User: A loop methionine, with lysines close by in sequence, marks this site on proteinase inhibitor I78 from sordariomyceta.

The target is MPLIVPGLQNVDAQSSNANSQSSWEKQLMGKTLNTDGKTDELTFAVEDLPEVHRIIQPGQNVTRDTDENRLNVLLDGDGTVRNVYFG

The starting 92-residue minibinder is MLRIVDRLMRIYNEGSEKYRDFKEMWGPPIRKLRNDVIAMIMSGSHSSSRYRMLARRLKRVIKAFIYYFEMKGDVRNQRRAEELLREARMLL

Predicted complex (target, then binder):
């Protein structure tokens, strides 16, 4: 009961699932990824991604398998995060 | 820079009228960005590192708008944001 407040739920009704995705969207959208280990306001370090993730390059074919716990990070041709989604 | 931020605010306002989650995602960051740009201008400080950091933040938000509107199929706002990004890239 103390962890779930009905009034709070109404304010954030979509936020528990959307908070994970929308939180990652806020942190990642418009940044470039780097593999040398530093996150700043303009780049996001791959090591800071959730343990279960997939980075999708432009033109890369992805398998049809799905995983609700996997964060998919879709890049544009400049290496900038274009979209993020779980699946 | 402030002119570009003001145009970005106009795109934000239209997106916020059309998409509820857009307002939640981007309202606080864009207001902070605008306030930080105004503070730089009002202080008279023209540090090149501060200017470049704000320009990078601006471009990040614009790219995020482009991709959000692409996902929603909002071609008009996507194109407005794409043009604004081209202008913002000249801030280097």
């Amino acid at each position: 009961m103390p962890l779930i407040v009905p009034g709070l739920q109404n304010v954030d009704a979509q936020s528990s699932n959307a908070n994970s995705q929308s939180s990652w969207e806020k942190q990642l959208m418009g940044k470039t990824l780097n593999t040398d280990g530093k996150t700043d306001e303009l780049t996001f370090a791959v090591e800071d991604l959730p343990e279960v993730h997939r980075i999708i390059q432009p033109g890369q074919n992805v398998t049809r398998d799905t995983d609700e716990n996997r964060l998919n990070v879709l890049l544009d041709g400049d290496g900038t995060v274009r979209n993020v989604y779980f699946g | 820079m402030l002119r570009i931020v003001d145009r970005l605010m106009r795109i934000y306002n239209e997106g916020s009228e059309k998409y509820r989650d857009f307002k939640e995602m981007w309202g606080p960051p864009i207001r902070k960005l605008r306030n930080d740009v105004i503070a730089m201008i009002m202080s008279g400080s023209h540090s090149s590192s501060r200017y470049r950091m704000l320009a990078r933040r601006l471009k990040r938000v614009i790219k995020a708008f482009i991709y959000y509107f692409e996902m929603k199929g909002d071609v008009r706002n996507q194109r407005r944001a794409e043009e604004l990004l081209r202008e913002a890239r000249m801030l280097l």

How do they meet?

Reply: All structures and outcomes here come from computation, with nothing measured at the bench. The binder's third helix supplies most contacts. Its Ala64 rests on that methionine, target Met29, while its Arg60 lies along target Gly30 and Lys31. Binder Tyr67 and Glu70 meet target Arg82. Each design is compared with its parent, the best design up to then.

User: What happens with M25N and E83R?

Reply: The design scores far above the start and becomes the parent. In the binder's second helix, Met25 only grazes the target, whereas Asn25 hydrogen-bonds to the side chain and backbone of target Ser22 and leans on Lys26. Binder Lys63 loses its salt bridge to target Asp76. Binder position 83 has no lasting contact either way, so Asn25 is the likelier cause, though the pairing leaves that open.

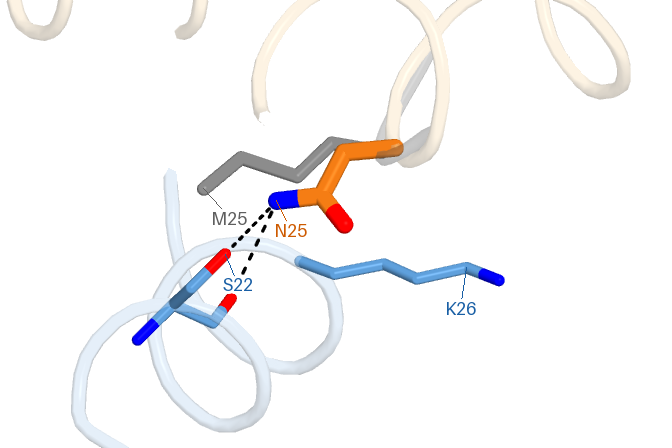
M25N beside target Ser22 and Lys26, with the old binder laid onto the new pose, the old side chain gray, the new orange and target residues blue. These views use one predicted model apiece and draw its polar contacts as dashes; some don't hold up in repeat predictions, and the text doesn't count them.

User: And W26F with M71K?

Reply: It scores below the parent. Binder Lys71 turns methionine's faint contacts into a salt bridge with target Glu25 and hydrogen bonds to Asn83 and Val84. However, binder Phe26 loses tryptophan's light touch, and packing against target Met29 and Gly30 disappears elsewhere. Those losses may outweigh the new bonds.

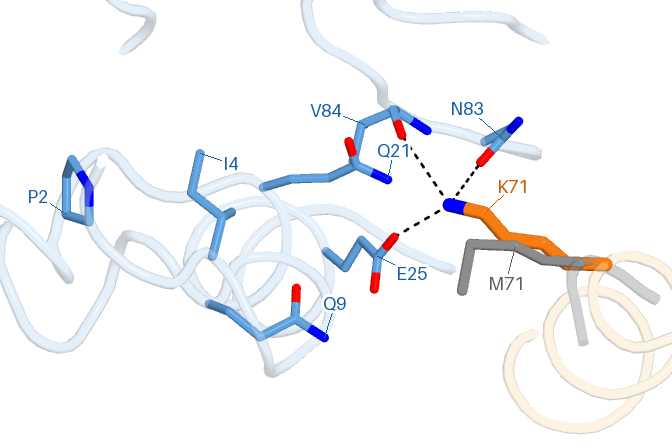
M71K with target Glu25, Asn83 and Val84.

User: What about N25M and R60M?

Reply: Together they score below the parent. Binder Met25 gives up the bonds to target Ser22. Binder Arg60 donates hydrogen bonds to the target backbone at Lys26 and Met29, which methionine's side chain cannot do; it settles against target Leu42 instead. Either loss could matter.

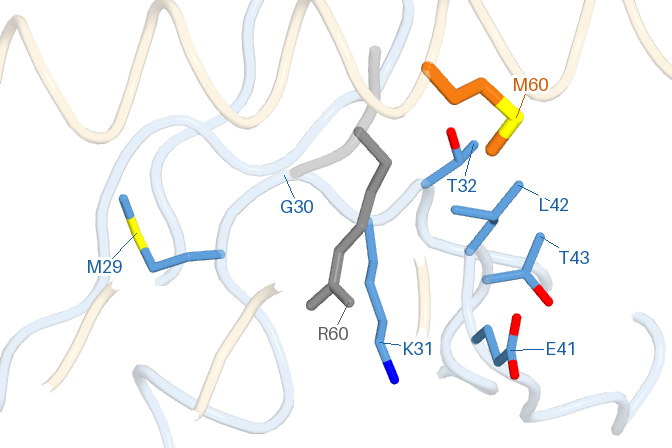
R60M among target Met29, Gly30, Lys31 and Leu42.

User: How do K63S and A64Y fare?

Reply: They score far below the parent, with no reliable placement of the binder. In the parent, binder Lys63 bonds to target Asp78 and Thr80, and Ala64 sits against target Met29. Serine may be too short for the first role and tyrosine too bulky for the second.

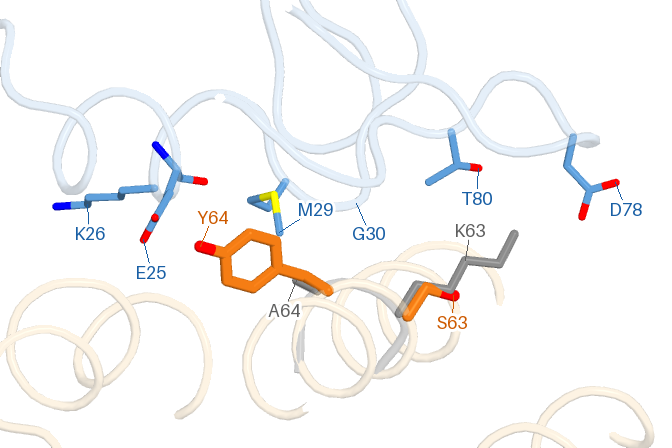
A64Y and K63S laid onto the parent's pose, near target Met29, Asp78 and Thr80.

User: Y67W with M71T?

Reply: This scores far below the parent, and its pose is uncertain. Binder Tyr67 hydrogen-bonds to target Asp76 and lies against Arg82, while binder Met71 hardly engages. Tryptophan is larger and lacks the hydroxyl, making it the stronger suspect.

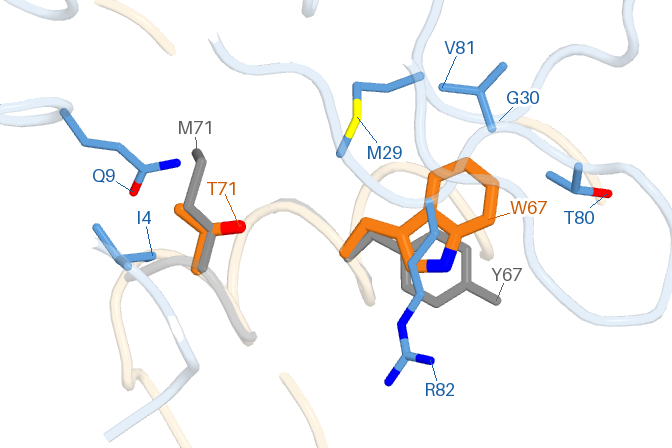
Y67W and M71T laid onto the parent's pose, near target Thr80, Val81 and Arg82.

User: What do D21K and A64L do?

Reply: The pair scores far below the parent, without a dependable pose. Replacing binder Asp21 with lysine should ease repulsion from target Glu25, but leucine may crowd target Met29 where alanine fits. Their effects cannot be separated.

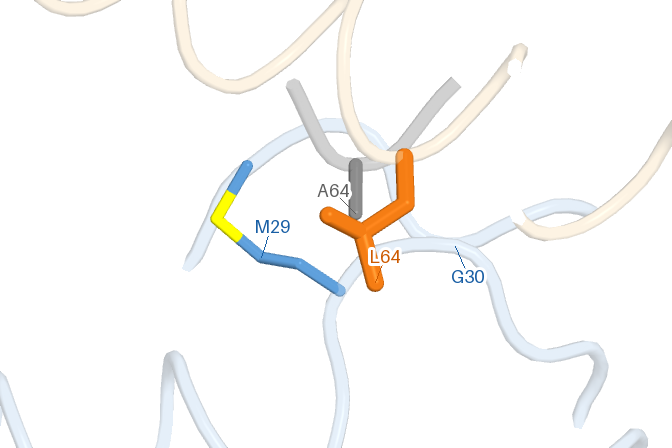
A64L beside target Met29 and Gly30.

User: And R3D with R60K?

Reply: That design scores far below the parent. Binder position 3 makes no stable contact before or after. Binder Lys60 trades arginine's backbone bonds for a hydrogen bond to target Thr32. The binder shifts, losing its packing against target Met29 and Leu42. Arginine's broad guanidinium group may anchor the helix in a way lysine's amine cannot.

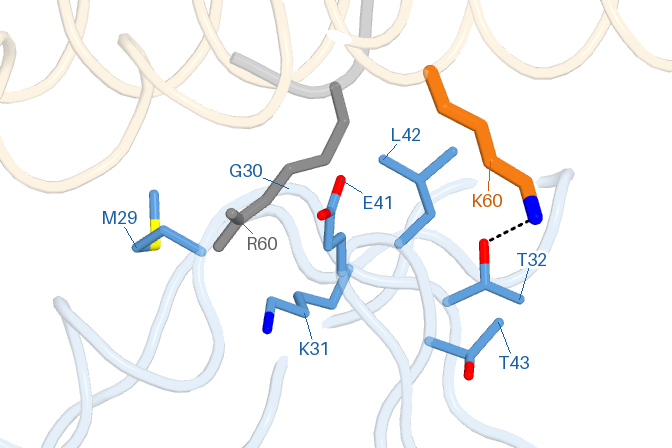
R60K with target Met29, Thr32 and Leu42.

User: How about N25Q and M53V?

Reply: They score far below the parent, leaving the binder's position unresolved. Glutamine's extra carbon could misalign the amide that bonds to target Ser22, and valine may fall short of target Leu42, which binder Met53 touches.

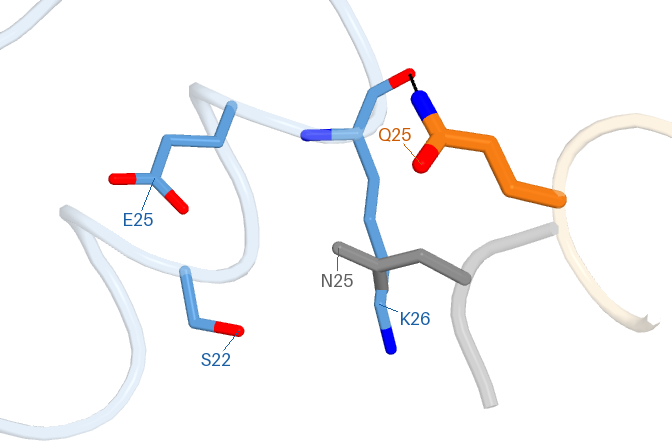
N25Q near target Ser22, Glu25 and Lys26.

User: What does N25T do alone?

Reply: It scores below the parent. Binder Thr25 still hydrogen-bonds to target Ser22 and touches Lys26, but the bond to the serine's backbone is gone. This suggests that asparagine's particular reach and geometry matter.

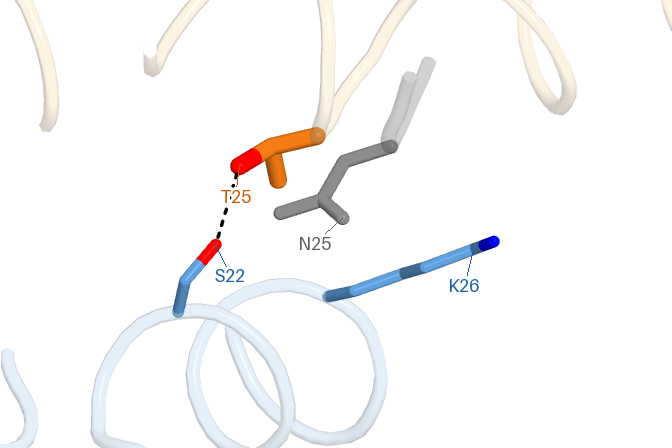
N25T beside target Ser22 and Lys26.

User: N25D together with A64D?

Reply: The result scores far below the parent, and no trustworthy pose emerges. At binder position 25, aspartate keeps asparagine's shape but cannot donate a hydrogen bond to target Ser22. At 64, it would press a charge against nonpolar target Met29. Both are plausible costs.

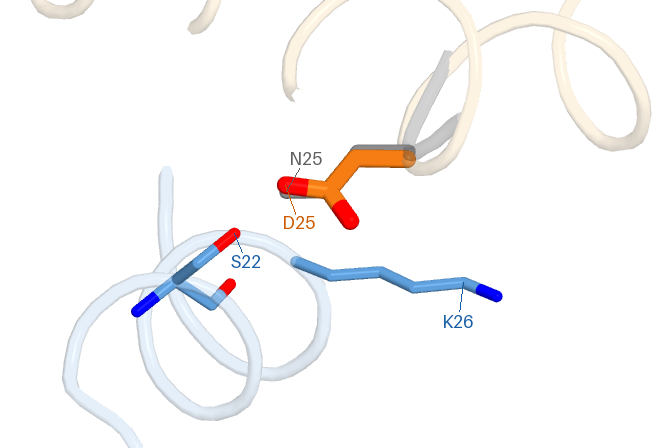
N25D laid onto the parent's pose, by target Ser22 and Lys26.

User: What about R3E?

Reply: This design scores above the parent and takes its place. Neither arginine nor glutamate at this spot in the binder's first helix holds a target contact, so the contacts do not explain the gain. It does hint that R60K was the costlier partner of the similar change R3D.

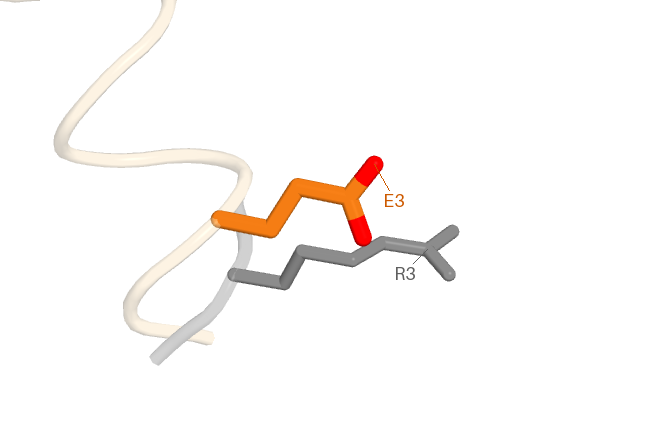
R3E, with no target residue near enough to draw.

User: And E70W with K72M?

Reply: These score far below the new parent, with an uncertain pose. Tryptophan cannot keep binder Glu70's salt bridge to target Arg82. That seems the likelier cause, since binder Lys72 has no persistent contact to lose.

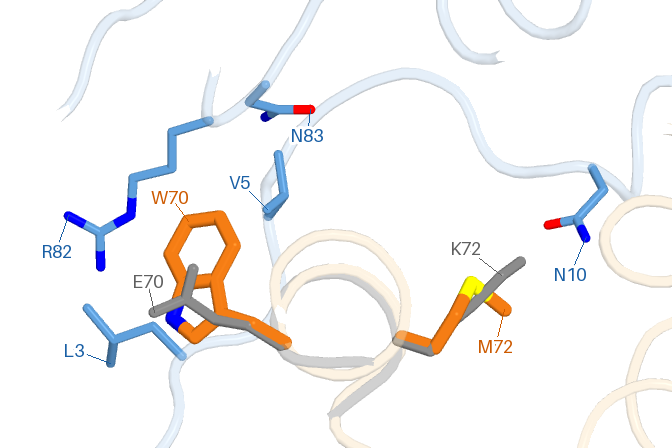
K72M and E70W laid onto the parent's pose, near target Arg82 and Asn83.

User: How does Y67R fare?

Reply: It scores far below the parent, and the binder cannot be placed reliably. Arginine might pair with target Asp76, but it removes the ring lying against target Arg82 and brings a like charge there. This lone change supports a need for tyrosine.

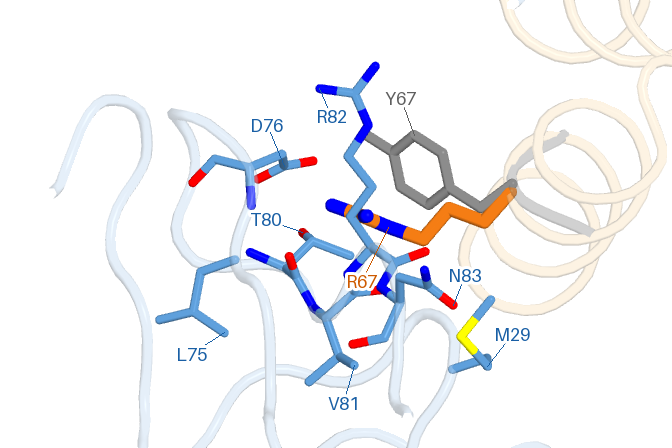
Y67R laid onto the parent's pose, by target Asp76 and Arg82.

User: R56L and A64K?

Reply: The combination scores far below the parent and has no clear pose. Leucine may not reproduce binder Arg56's contact with target Leu42, while lysine puts a long, charged chain where alanine meets target Met29.

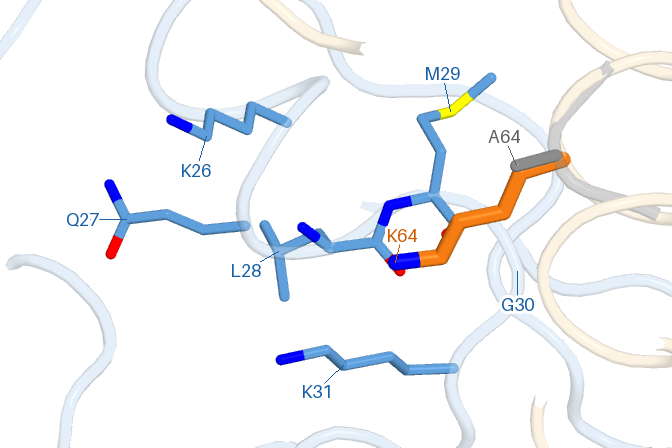
A64K laid onto the parent's pose, near target Lys26, Met29 and Gly30.

User: What comes of P29V and K32E?

Reply: They score above the parent, and both are kept. Binder Val29, like the proline, only brushes target Lys26, but binder Trp26 now rests against that lysine. Removing proline may steady the second helix. Binder Glu32 puts a like charge near target Glu41, which lysine only skimmed, so that contact does not explain the gain.

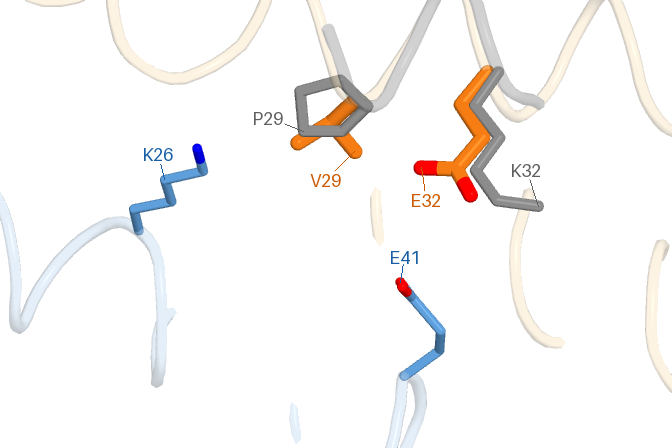
K32E and P29V with target Lys26 and Glu41.

User: And A64P?

Reply: Alone, it scores far below the parent, with no credible pose. Proline probably distorts the binder's third helix just where alanine meets target Met29.

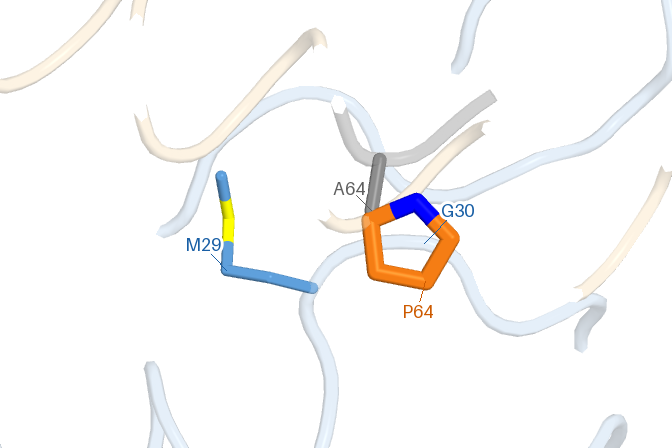
A64P beside target Met29 and Gly30.

User: Which design is best overall?

Reply: The one carrying R3E, M25N, P29V, K32E and E83R, which scores far above the start and has a confidently predicted interface.

Its sequence is MLEIVDRLMRIYNEGSEKYRDFKENWGPVIRELRNDVIAMIMSGSHSSSRYRMLARRLKRVIKAFIYYFEMKGDVRNQRRAERLLREARMLL

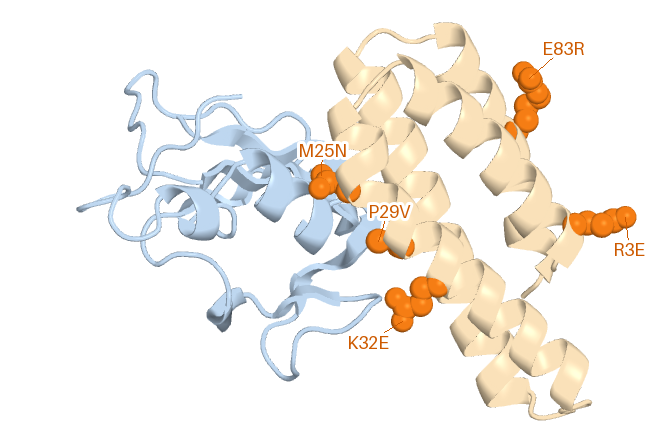
The final complex, with the target pale blue, the binder pale orange and side chains that differ from the start as orange spheres.

User: What does this target want from a binder?

Reply: The predictions favor a small, helix-friendly alanine at binder position 64 against target Met29, with arginine at 60 bonding to the nearby target backbone. They favor asparagine at binder position 25 for target Ser22, tyrosine at 67 for target Asp76 and Arg82, and glutamate at 70 for that same arginine. Binder Met53 and Arg56 cover target Leu42, and binder Trp26 meets target Lys26. Lone changes support the choices at 25, 64 and 67; the other interface preferences rest on paired ones.

The predictions argue against bulk, charge or proline at 64, and against assuming that similar side chains are interchangeable at 25, 60 or 67. Extra salt bridges do not appear to make up for lost contact with the target's Met29 loop.